# Side-chain replacements in an antibody Fv against a Lentisphaerota glycogen-binding domain

The binder covers a surface of strands and adjoining loops, with both hydrophobic and polar side chains, on the AMP-activated protein kinase glycogen-binding domain-containing protein of a Lentisphaerota bacterium. All structures here are computed, and each effect reflects a model's assessment of the interface rather than a measurement.

Target sequence: MTILDAKQQKPKRKRITFGIQTDHGSEVFVTGTFNDWDSRRKALRDKKGTGEYAATLLLPAGRHEYKFVVNGNWVIDPANSAWTANEHGSLNSVLAVEQ

Starting Fv: VH: EVQLQQSGPELVKPGASVKMSCKASGYTFIIYYIHWVKQKPGQGLEWIGYILPVIDLTKYNEKFKGKATLTSDKSSSTAYMELSSLTSEDSAVYYCARNITLDYWGQGTLVTVSA VL: DIVMTQSPATLSVTPGDRVSLSCRASQSISNYVHWYRQKSHESPRLLIKYASESMSGIPSRFSGSGSGSDFTLSINSVEPEDVGVYYCQNSYKMRFTFGSGTKLEIK

Backbone model:
């Protein structure tokens, strides 16, 4: 495999759906290692108006850490029992994406 | 609208315990921290601790370990603080407040410890 | 523990004055500082979060600045309703400490 072949091959990505139930009319984002913790990059939508916010991202295989940003507030995923402490003294949710 | 409604004033004797409540409404209770803050009459604010209800995670100011116990009831969206072995130094207004940035506050619970 | 030192302890001013309230942390805390105003017989109210982010509904005369260990709350034209005690509070590394407060009075 040449250097050019390695540059042209990208990690396979999987469709991962993030969801959170919160108040109708909220501004909801997902942020994490996959978007360099950009708190406003990926918005979740409440398509049915029921407070069920969701978005789908294409993520490479591996371990990802993330949080939701709900009305500017950084919170863990209440539907995900996997979490870890971070260097800031708070918690991140943990997701493992398999090949 | 977000509201934190605290329980009423308490008049208690030294050595007793008191348990106060902070009922949340207008938002998703379990995903936001609830902090507790002490203010003695005419004095400043002192952080007691927090609880994150979704996982019942607590953290205490070292000064209040053994004095304060924080709990929550997810089904009633209510946070609780119990103060034990009360002395006159515990006479204060106690606030609950929401989130990392304490963006909403309850009205306070006055505790008076009197012999 | 991170000590938050506020100065002055009391500030007596005339309406229309520009004022600055100082808050110093005992170590660098980046921008993890928040400012509250407490009016007499009321709960505290969050004015500024993360050093300089104004909360919705806060008059534009309030602004926050600073980073690291030195922070300032500015009121560019004090009004009579601004009377109260102003607290800074650190949240660095999920550790929470309040300053002792600055009491703002109208002459």
């Amino acid at each position: 495999m040449t250097i050019l072949d390695a540059k042209q091959q990208k990690p396979k990505r999987k469709r991962i759906t993030f969801g959170i139930q919160t108040d109708h009319g909220s501004e909801v984002f997902v942020t994490g290692t996959f978007n360099d913790w950009d708190s406003r990059r990926k918005a979740l939508r409440d398509k049915k108006g029921t407070g069920e916010y969701a978005a789908t991202l294409l993520l490479p295989a591996g371990r990802h850490e993330y949080k939701f940003v709900v009305n500017g507030n950084w919170v863990i995923d209440p539907a995900n029992s996997a979490w870890t402490a971070n260097e800031h003294g708070s918690l991140n949710s943990v997701l493992a994406v398999e090949q | 609208e977000v509201q934190l409604q605290q329980s009423g004033p308490e008049l208690v004797k030294p050595g007793a315990s008191v348990k106060m409540s902070c009922k949340a409404s207008g938002y998703t209770f379990i995903i936001y921290y609830i902090h507790w803050v002490k203010q003695k009459p005419g004095q400043g604010l002192e952080w007691i601790g927090y609880i994150l209800p979704v996982i019942d995670l607590t953290k205490y100011n070292e000064k209040f370990k053994g004095k304060a116990t924080l709990t929550s009831d997810k089904s009633s969206s209510t946070a609780y603080m119990e103060l034990s072995s009360l002395t006159s130094e515990d006479s204060a207004v106690y606030y609950c407040a929401r989130n990392i940035t304490l963006d909403y506050w309850g009205q306070g619970t006055l505790v008076t410890v009197s012999a | 523990d991170i000590v938050m030192t506020q100065s002055p302890a009391t500030l007596s001013v005339t309406p229309g004055d520009r004022v600055s309230l100082s808050c110093r942390a005992s170590q660098s805390i980046s921008n993890y500082v928040h400012w509250y105003r407490q009016k007499s017989h009321e709960s505290p109210r969050l004015l500024i979060k993360y050093a300089s982010e104004s909360m919705s509904g806060i008059p534009s005369r309030f602004s926050g600045s600073g980073s690291g260990s030195d922070f300032t709350l500015s009121i560019n034209s004090v009004e009579p309703e601004d009377v109260g005690v102003y607290y800074c509070q650190n949240s660095y590394k999920m550790r929470f400490t309040f300053g002792s407060g600055t009491k703002l009075e109208i002459k």

Binder residues are marked HC (heavy chain) or LC (light chain), and unmarked residues belong to the target. Numbering is sequential along each chain. Each trial alters the incumbent, the best design so far, and is compared with it.

## Trial 1: HC R98H and LC K93F

HC R98H with LC K93F is predicted to impair binding severely. In the starting design, HC R98 in CDR-H3 grazes N73, while LC K93 in CDR-L3 lies against H88 and hydrogen-bonds to the E87 backbone. Phenylalanine has no side-chain donor for that bond, but the variant cannot be placed reliably, and neither replacement can be singled out.

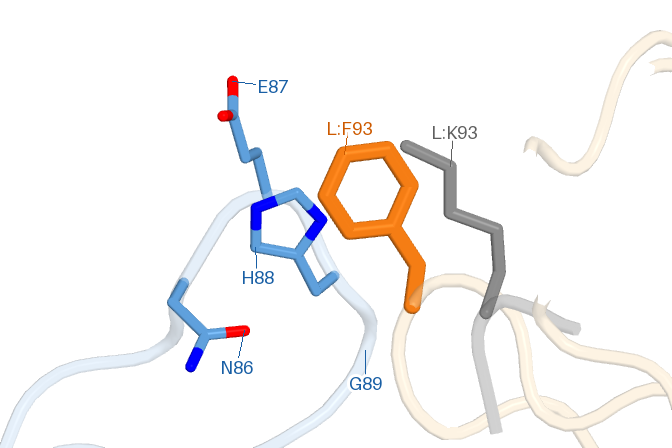
LC K93F near target E87 and H88, with the old side chain in gray, the new one in orange and target residues in blue. In every panel, a dashed line is a polar contact in that particular model; some don't hold up in repeat predictions, and the text doesn't count them.

## Trial 2: HC I55M, LC K93T and LC M94T

With HC I55M, LC K93T and LC M94T, the Fv is far less likely to bind, by the model. In the incumbent, HC I55 in CDR-H2 rests on I76 and W83, and LC M94 covers G89 and S90. Two short threonines may leave CDR-L3 unable to reach the target, although no dependable structure emerges to test this.

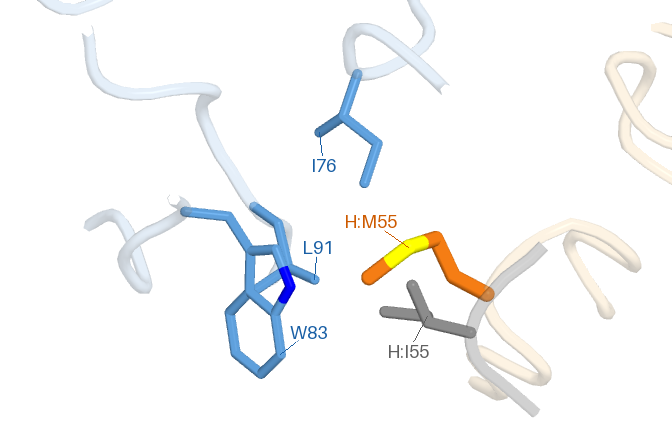
HC I55M beside target I76, W83 and L91.

## Trial 3: HC I31L

HC I31L is predicted to strengthen binding. Isoleucine at this CDR-H1 position contacts V75 and P78, and leucine keeps both while adding I20. Leucine branches farther from the backbone, which plausibly lets the same nonpolar volume fit this hydrophobic patch more fully. The variant becomes the incumbent.

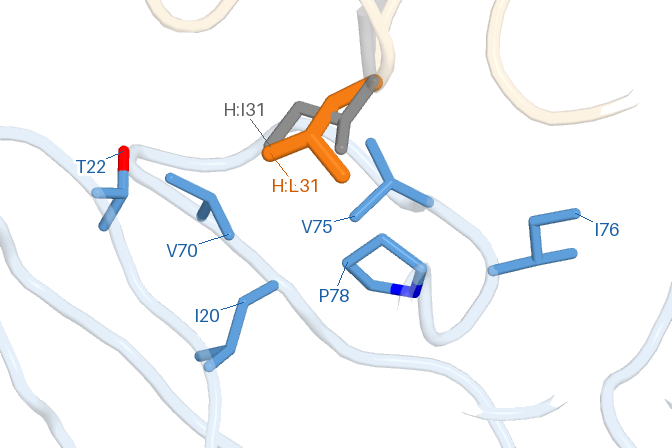
HC I31L among target I20, V75 and P78.

## Trial 4: HC Y27Q, HC I55R and LC Y32W

The combination of HC Y27Q, HC I55R and LC Y32W is predicted to bind much more weakly. HC Q27 forms a backbone hydrogen bond to D23, and LC W32 settles against H88, residues that the tyrosines only brushed. HC R55 retains W83 and bonds to the N80 backbone but gives up I76. Elsewhere, HC T28 loses its bond to T22 and HC L57 leaves L91. The new contacts apparently fail to repay these losses.

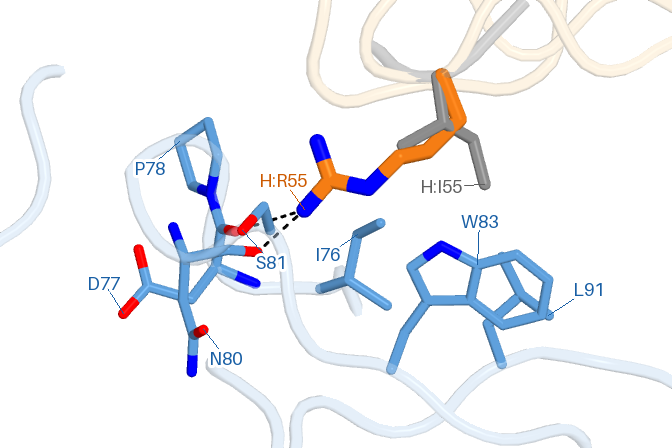
HC I55R with target I76, N80 and W83.

## Trial 5: HC V54A

HC V54A makes the Fv much less likely to bind, by the model. The valine in CDR-H2 sits against I76 and P78, and the alanine variant has no trustworthy placement. Removing two methyl groups probably leaves a gap over these nonpolar residues.

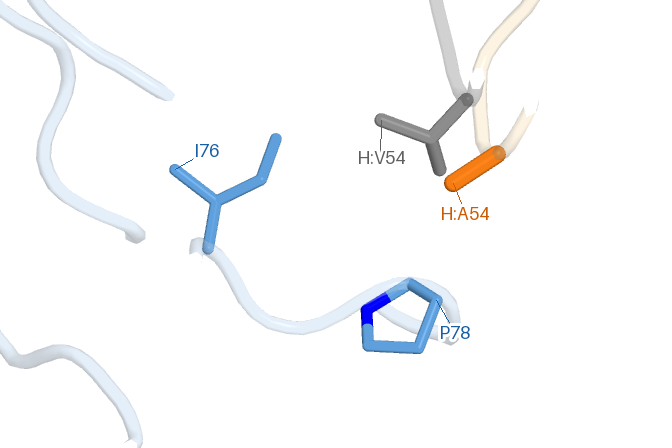
HC V54A next to target I76 and P78.

## Trial 6: HC Y32F, HC I55P and HC I100Q

Together, HC Y32F, HC I55P and HC I100Q are predicted to improve binding. HC F32 meets N73 as the tyrosine did. HC P55 keeps W83 and exchanges I76 for L91, and HC Q100 skims S90, where isoleucine had no stable contact. HC I30 gains P78, while HC V54 loses I76. Proline may stiffen CDR-H2 while offering a nonpolar ring to W83, but the credit cannot be divided. All three replacements are carried forward.

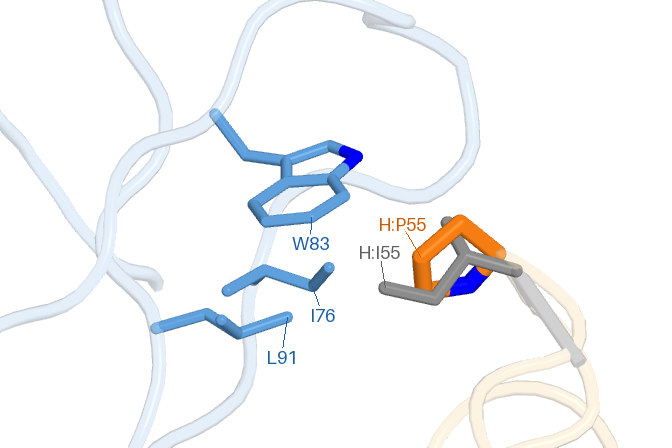
HC I55P alongside target I76, W83 and L91.

## Trial 7: HC G26L, HC Y33R and HC P55A

A large predicted weakening of binding follows HC G26L, HC Y33R and HC P55A. HC L26, like the glycine, hardly meets D23. HC R33 turns a faint contact with S90 into a hydrogen bond, and HC V54 regains I76, but HC A55 holds W83 without L91. Loss of the proline ring or of the aromatic HC Y33 could outweigh these gains.

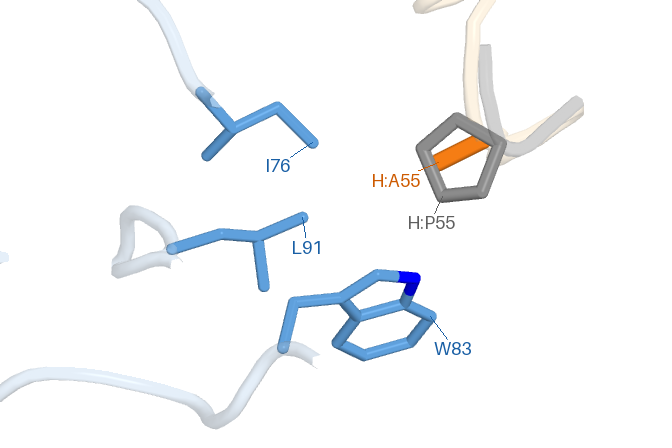
HC P55A near target I76, W83 and L91.

## Trial 8: HC G26R and HC Y27W

The Fv carrying HC G26R and HC Y27W is predicted to bind much more tightly. Both original CDR-H1 residues only graze D23. HC W27 now spreads across Q21, T22 and D23, whereas HC R26 has no persistent contact. HC F32 adds V75, HC L57 moves from L91 to W83, and the HC T28 bond to T22 disappears. The broad indole ring is the likelier source of the gain, though neither replacement is tested alone. This pair joins the incumbent.

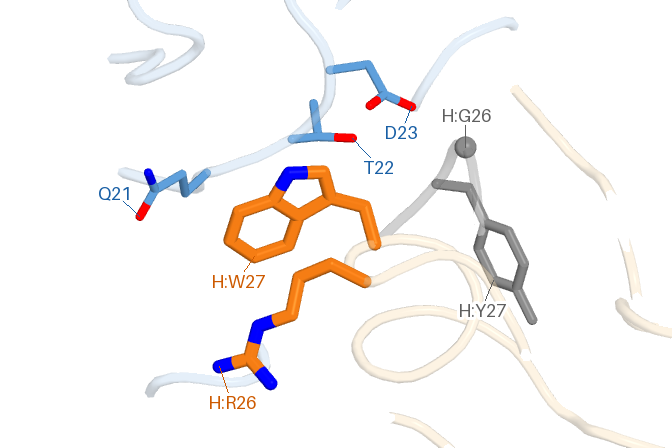
HC Y27W and HC G26R with target Q21, T22 and D23, the old binder superposed on the new pose.

## Trial 9: HC W27Y, HC P55V and HC N99D

Introducing HC W27Y, HC P55V and HC N99D is predicted to weaken binding sharply. HC Y27 keeps only a trace of contact with D23, and HC D99 stays against N73 without the asparagine's hydrogen bond. HC V55 still meets W83 and HC V54 recovers I76, but HC L57 leaves W83. The result fits a need for the larger ring at HC 27 or the amide at HC 99, without separating either from the loss of proline.

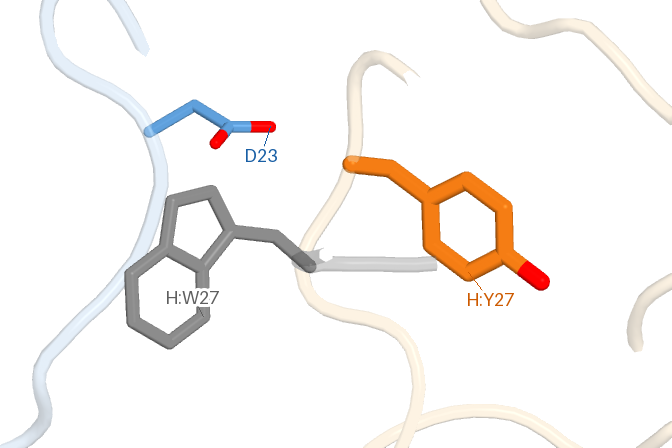
HC W27Y near target D23, with the old binder superposed on the new pose.

## Trial 10: HC R98L

HC R98L alone is predicted to impair binding greatly. The arginine has only marginal contact with N73, and leucine makes no lasting contact. HC I30 loses P78 and HC L57 loses W83, while HC P55 and HC L57 gain L91. So small a direct contact hardly explains the effect. These more distant shifts suggest that arginine helps position the binding loops.

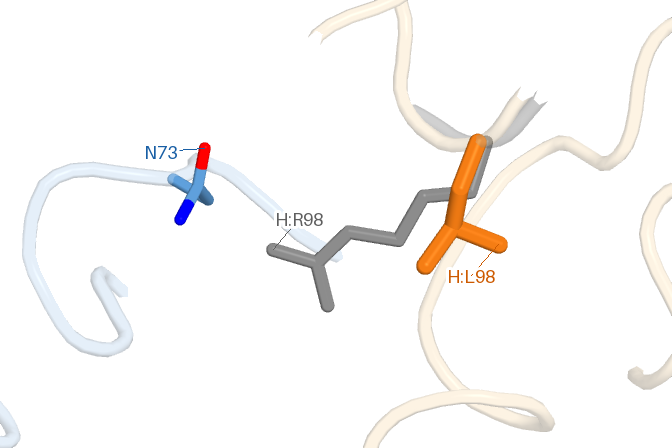
HC R98L beside target N73.

## Trial 11: HC L31S, HC N99Y and LC K93L

By the model, HC L31S, HC N99Y and LC K93L leave the Fv far less likely to bind. HC S31 trades the hydrophobic contacts with I20, V75 and P78 for a hydrogen bond to the Q21 backbone. HC Y99 and LC L93 remain against N73 and H88, respectively, but the bonds to N73 and the E87 backbone are gone. HC L52 gains I76, apparently too little to offset a poorer chemical match at the replaced sites.

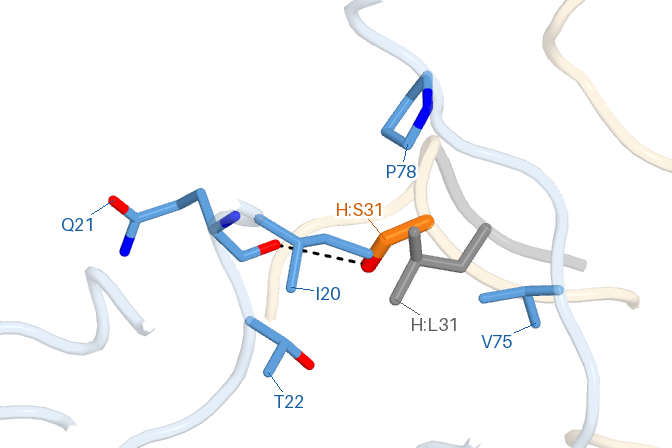
HC L31S with target I20, Q21, V75 and P78.

## Trial 12: LC Y32K

LC Y32K leaves predicted binding essentially unchanged. In the incumbent, this CDR-L1 tyrosine hydrogen-bonds to H88, whereas lysine finds no steady partner. The bond therefore seems to contribute little, perhaps because water can satisfy the same groups. The incumbent keeps its tyrosine.

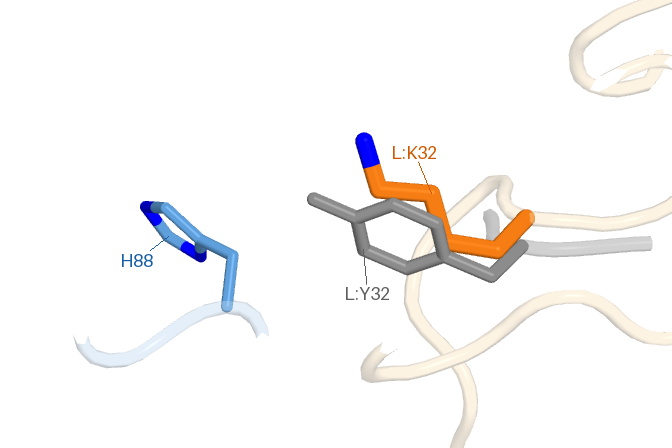
LC Y32K next to target H88.

## Trial 13: HC L31E

With HC L31E, the Fv is predicted to bind far more weakly. The model finds no reliable arrangement for the complex. Glutamate would bring a charge to the patch of I20, V75 and P78 that leucine covers, and stripping water from a carboxylate there is probably costly.

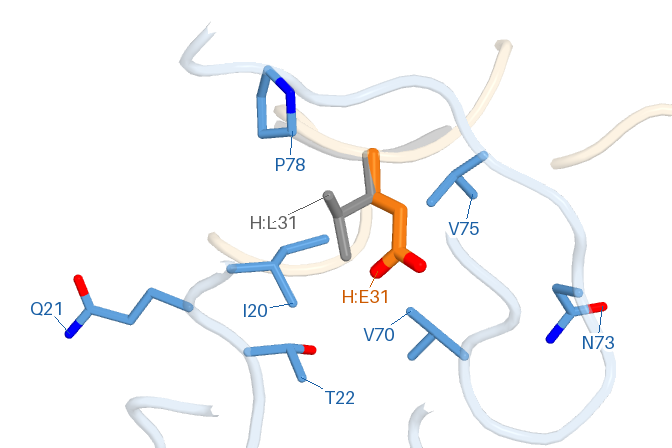
HC L31E near target I20, V75 and P78, with the variant overlaid on the earlier design's pose.

## Trial 14: HC L31E and HC F32Y

Pairing HC L31E with HC F32Y is predicted to weaken binding drastically. HC F32 lies against N73 and V75 in the incumbent, but the variant's placement is uncertain. Glutamate alone already produces a large predicted loss, so the trial shows only that restoring tyrosine does not rescue it.

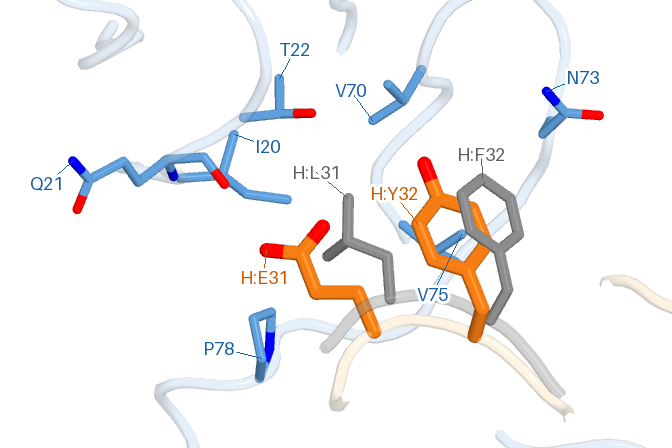
HC L31E and HC F32Y near target I20, N73, V75 and P78, with the variant overlaid on the earlier design's pose.

## Trial 15: HC F32L and HC Y33W

HC F32L and HC Y33W make binding much less likely, by the model. The first removes the aromatic ring that meets N73 and V75, and the second enlarges a residue at the fringe of S90 and L91. Lost ring contact and crowding are both possible causes, but no credible structure is available to distinguish them.

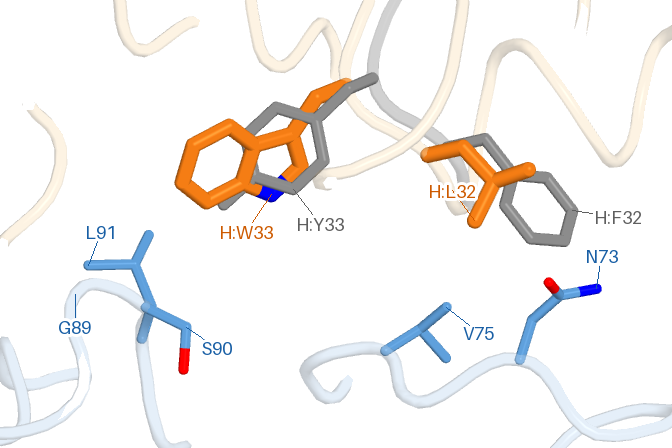
HC F32L and HC Y33W with target N73, V75, S90 and L91.

## Trial 16: HC L52F

HC L52F is predicted to impair binding. Leucine at this CDR-H2 position only skirts I76 and L91, while phenylalanine presses against both. The added contact does not explain the outcome, although a rigid, bulkier ring might strain the loop.

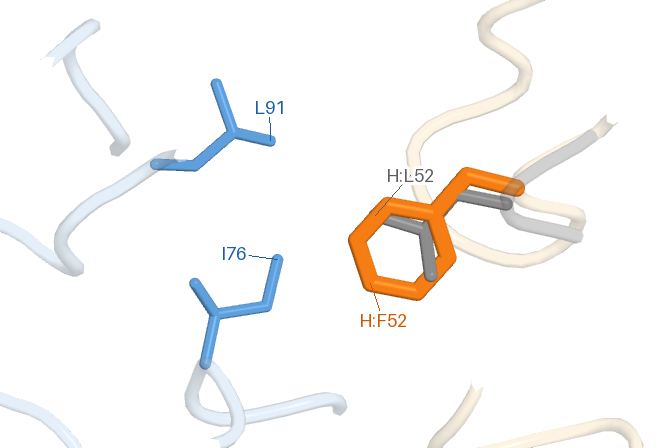
HC L52F beside target I76 and L91.

## Trial 17: HC L31M and LC Y32H

The variant with HC L31M and LC Y32H is predicted to bind more weakly. HC M31 keeps V75 but exchanges I20 and P78 for T22 and V70, and LC H32 loses the bond to H88. Since that bond appears dispensable in trial 12, suspicion falls on the flexible, unbranched methionine, though it is not tested alone.

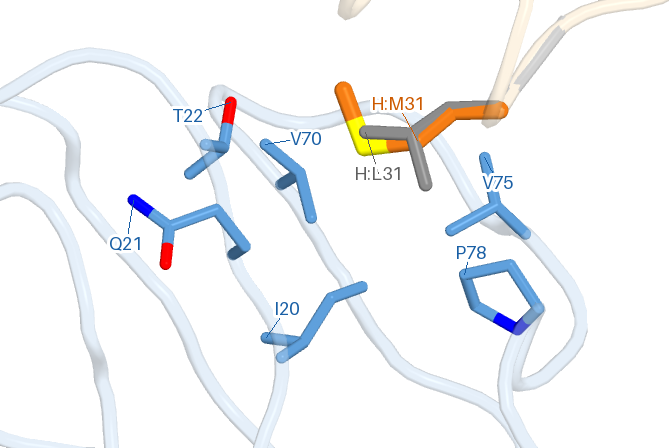
HC L31M among target I20, T22, V70, V75 and P78.

## Trial 18: HC L57I and HC R98Q

Combining HC L57I and HC R98Q is predicted to weaken binding. HC I57 meets W83 as leucine does, HC Q98 loses the light contact with N73, and HC L31 gains V70. These small changes explain little, but the outcome is consistent with the supporting role inferred for HC R98.

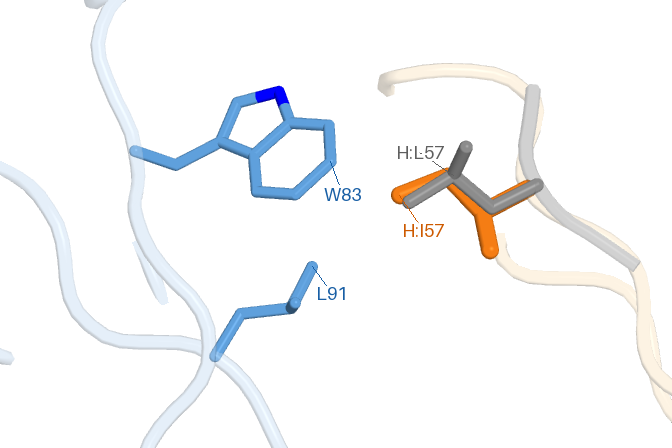
HC L57I near target W83 and L91.

## The final design

The best design overall comes from trial 8. It carries HC G26R, HC Y27W, HC I31L, HC Y32F, HC I55P and HC I100Q, with the light chain unchanged. Its interface is modelled with confidence, and it is predicted to bind much more tightly than the starting Fv.

Final Fv: VH: EVQLQQSGPELVKPGASVKMSCKASRWTFILFYIHWVKQKPGQGLEWIGYILPVPDLTKYNEKFKGKATLTSDKSSSTAYMELSSLTSEDSAVYYCARNQTLDYWGQGTLVTVSA VL: DIVMTQSPATLSVTPGDRVSLSCRASQSISNYVHWYRQKSHESPRLLIKYASESMSGIPSRFSGSGSGSDFTLSINSVEPEDVGVYYCQNSYKMRFTFGSGTKLEIK

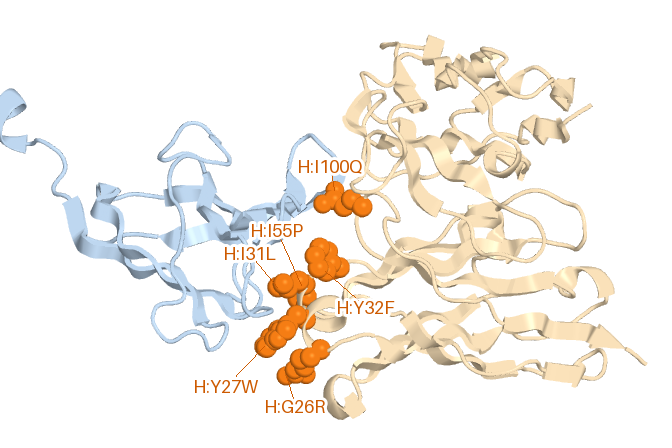
The whole final complex, with the target in pale blue, the binder in pale orange and side chains that differ from the start as orange spheres.

## What the target wants from a binder

The predictions favor closely fitted nonpolar side chains in CDR-H1 and CDR-H2. The clearest single-replacement evidence supports leucine at HC 31, against I20, V75 and P78, and valine rather than alanine at HC 54, against P78. Combined replacements support tryptophan at HC 27 across Q21, T22 and D23, and are consistent with phenylalanine at HC 32 over N73 and V75 and proline at HC 55 against W83. HC I30 and HC L57 add nonpolar cover on P78 and W83.

The favored designs also keep HC N99 bonded to N73, LC K93 bonded to the E87 backbone and LC M94 over G89 and S90, although none of these is tested alone. HC R98 appears worth preserving despite its slight contact, whereas LC 32 tolerates lysine.

The predictions disfavor a negative charge at HC 31, leucine at HC 98 and the bulk of phenylalanine at HC 52. They also caution against trading hydrophobic contact for a new hydrogen bond, since the variants that do so at HC 31 and HC 55 are predicted to bind much more weakly, albeit with other replacements present.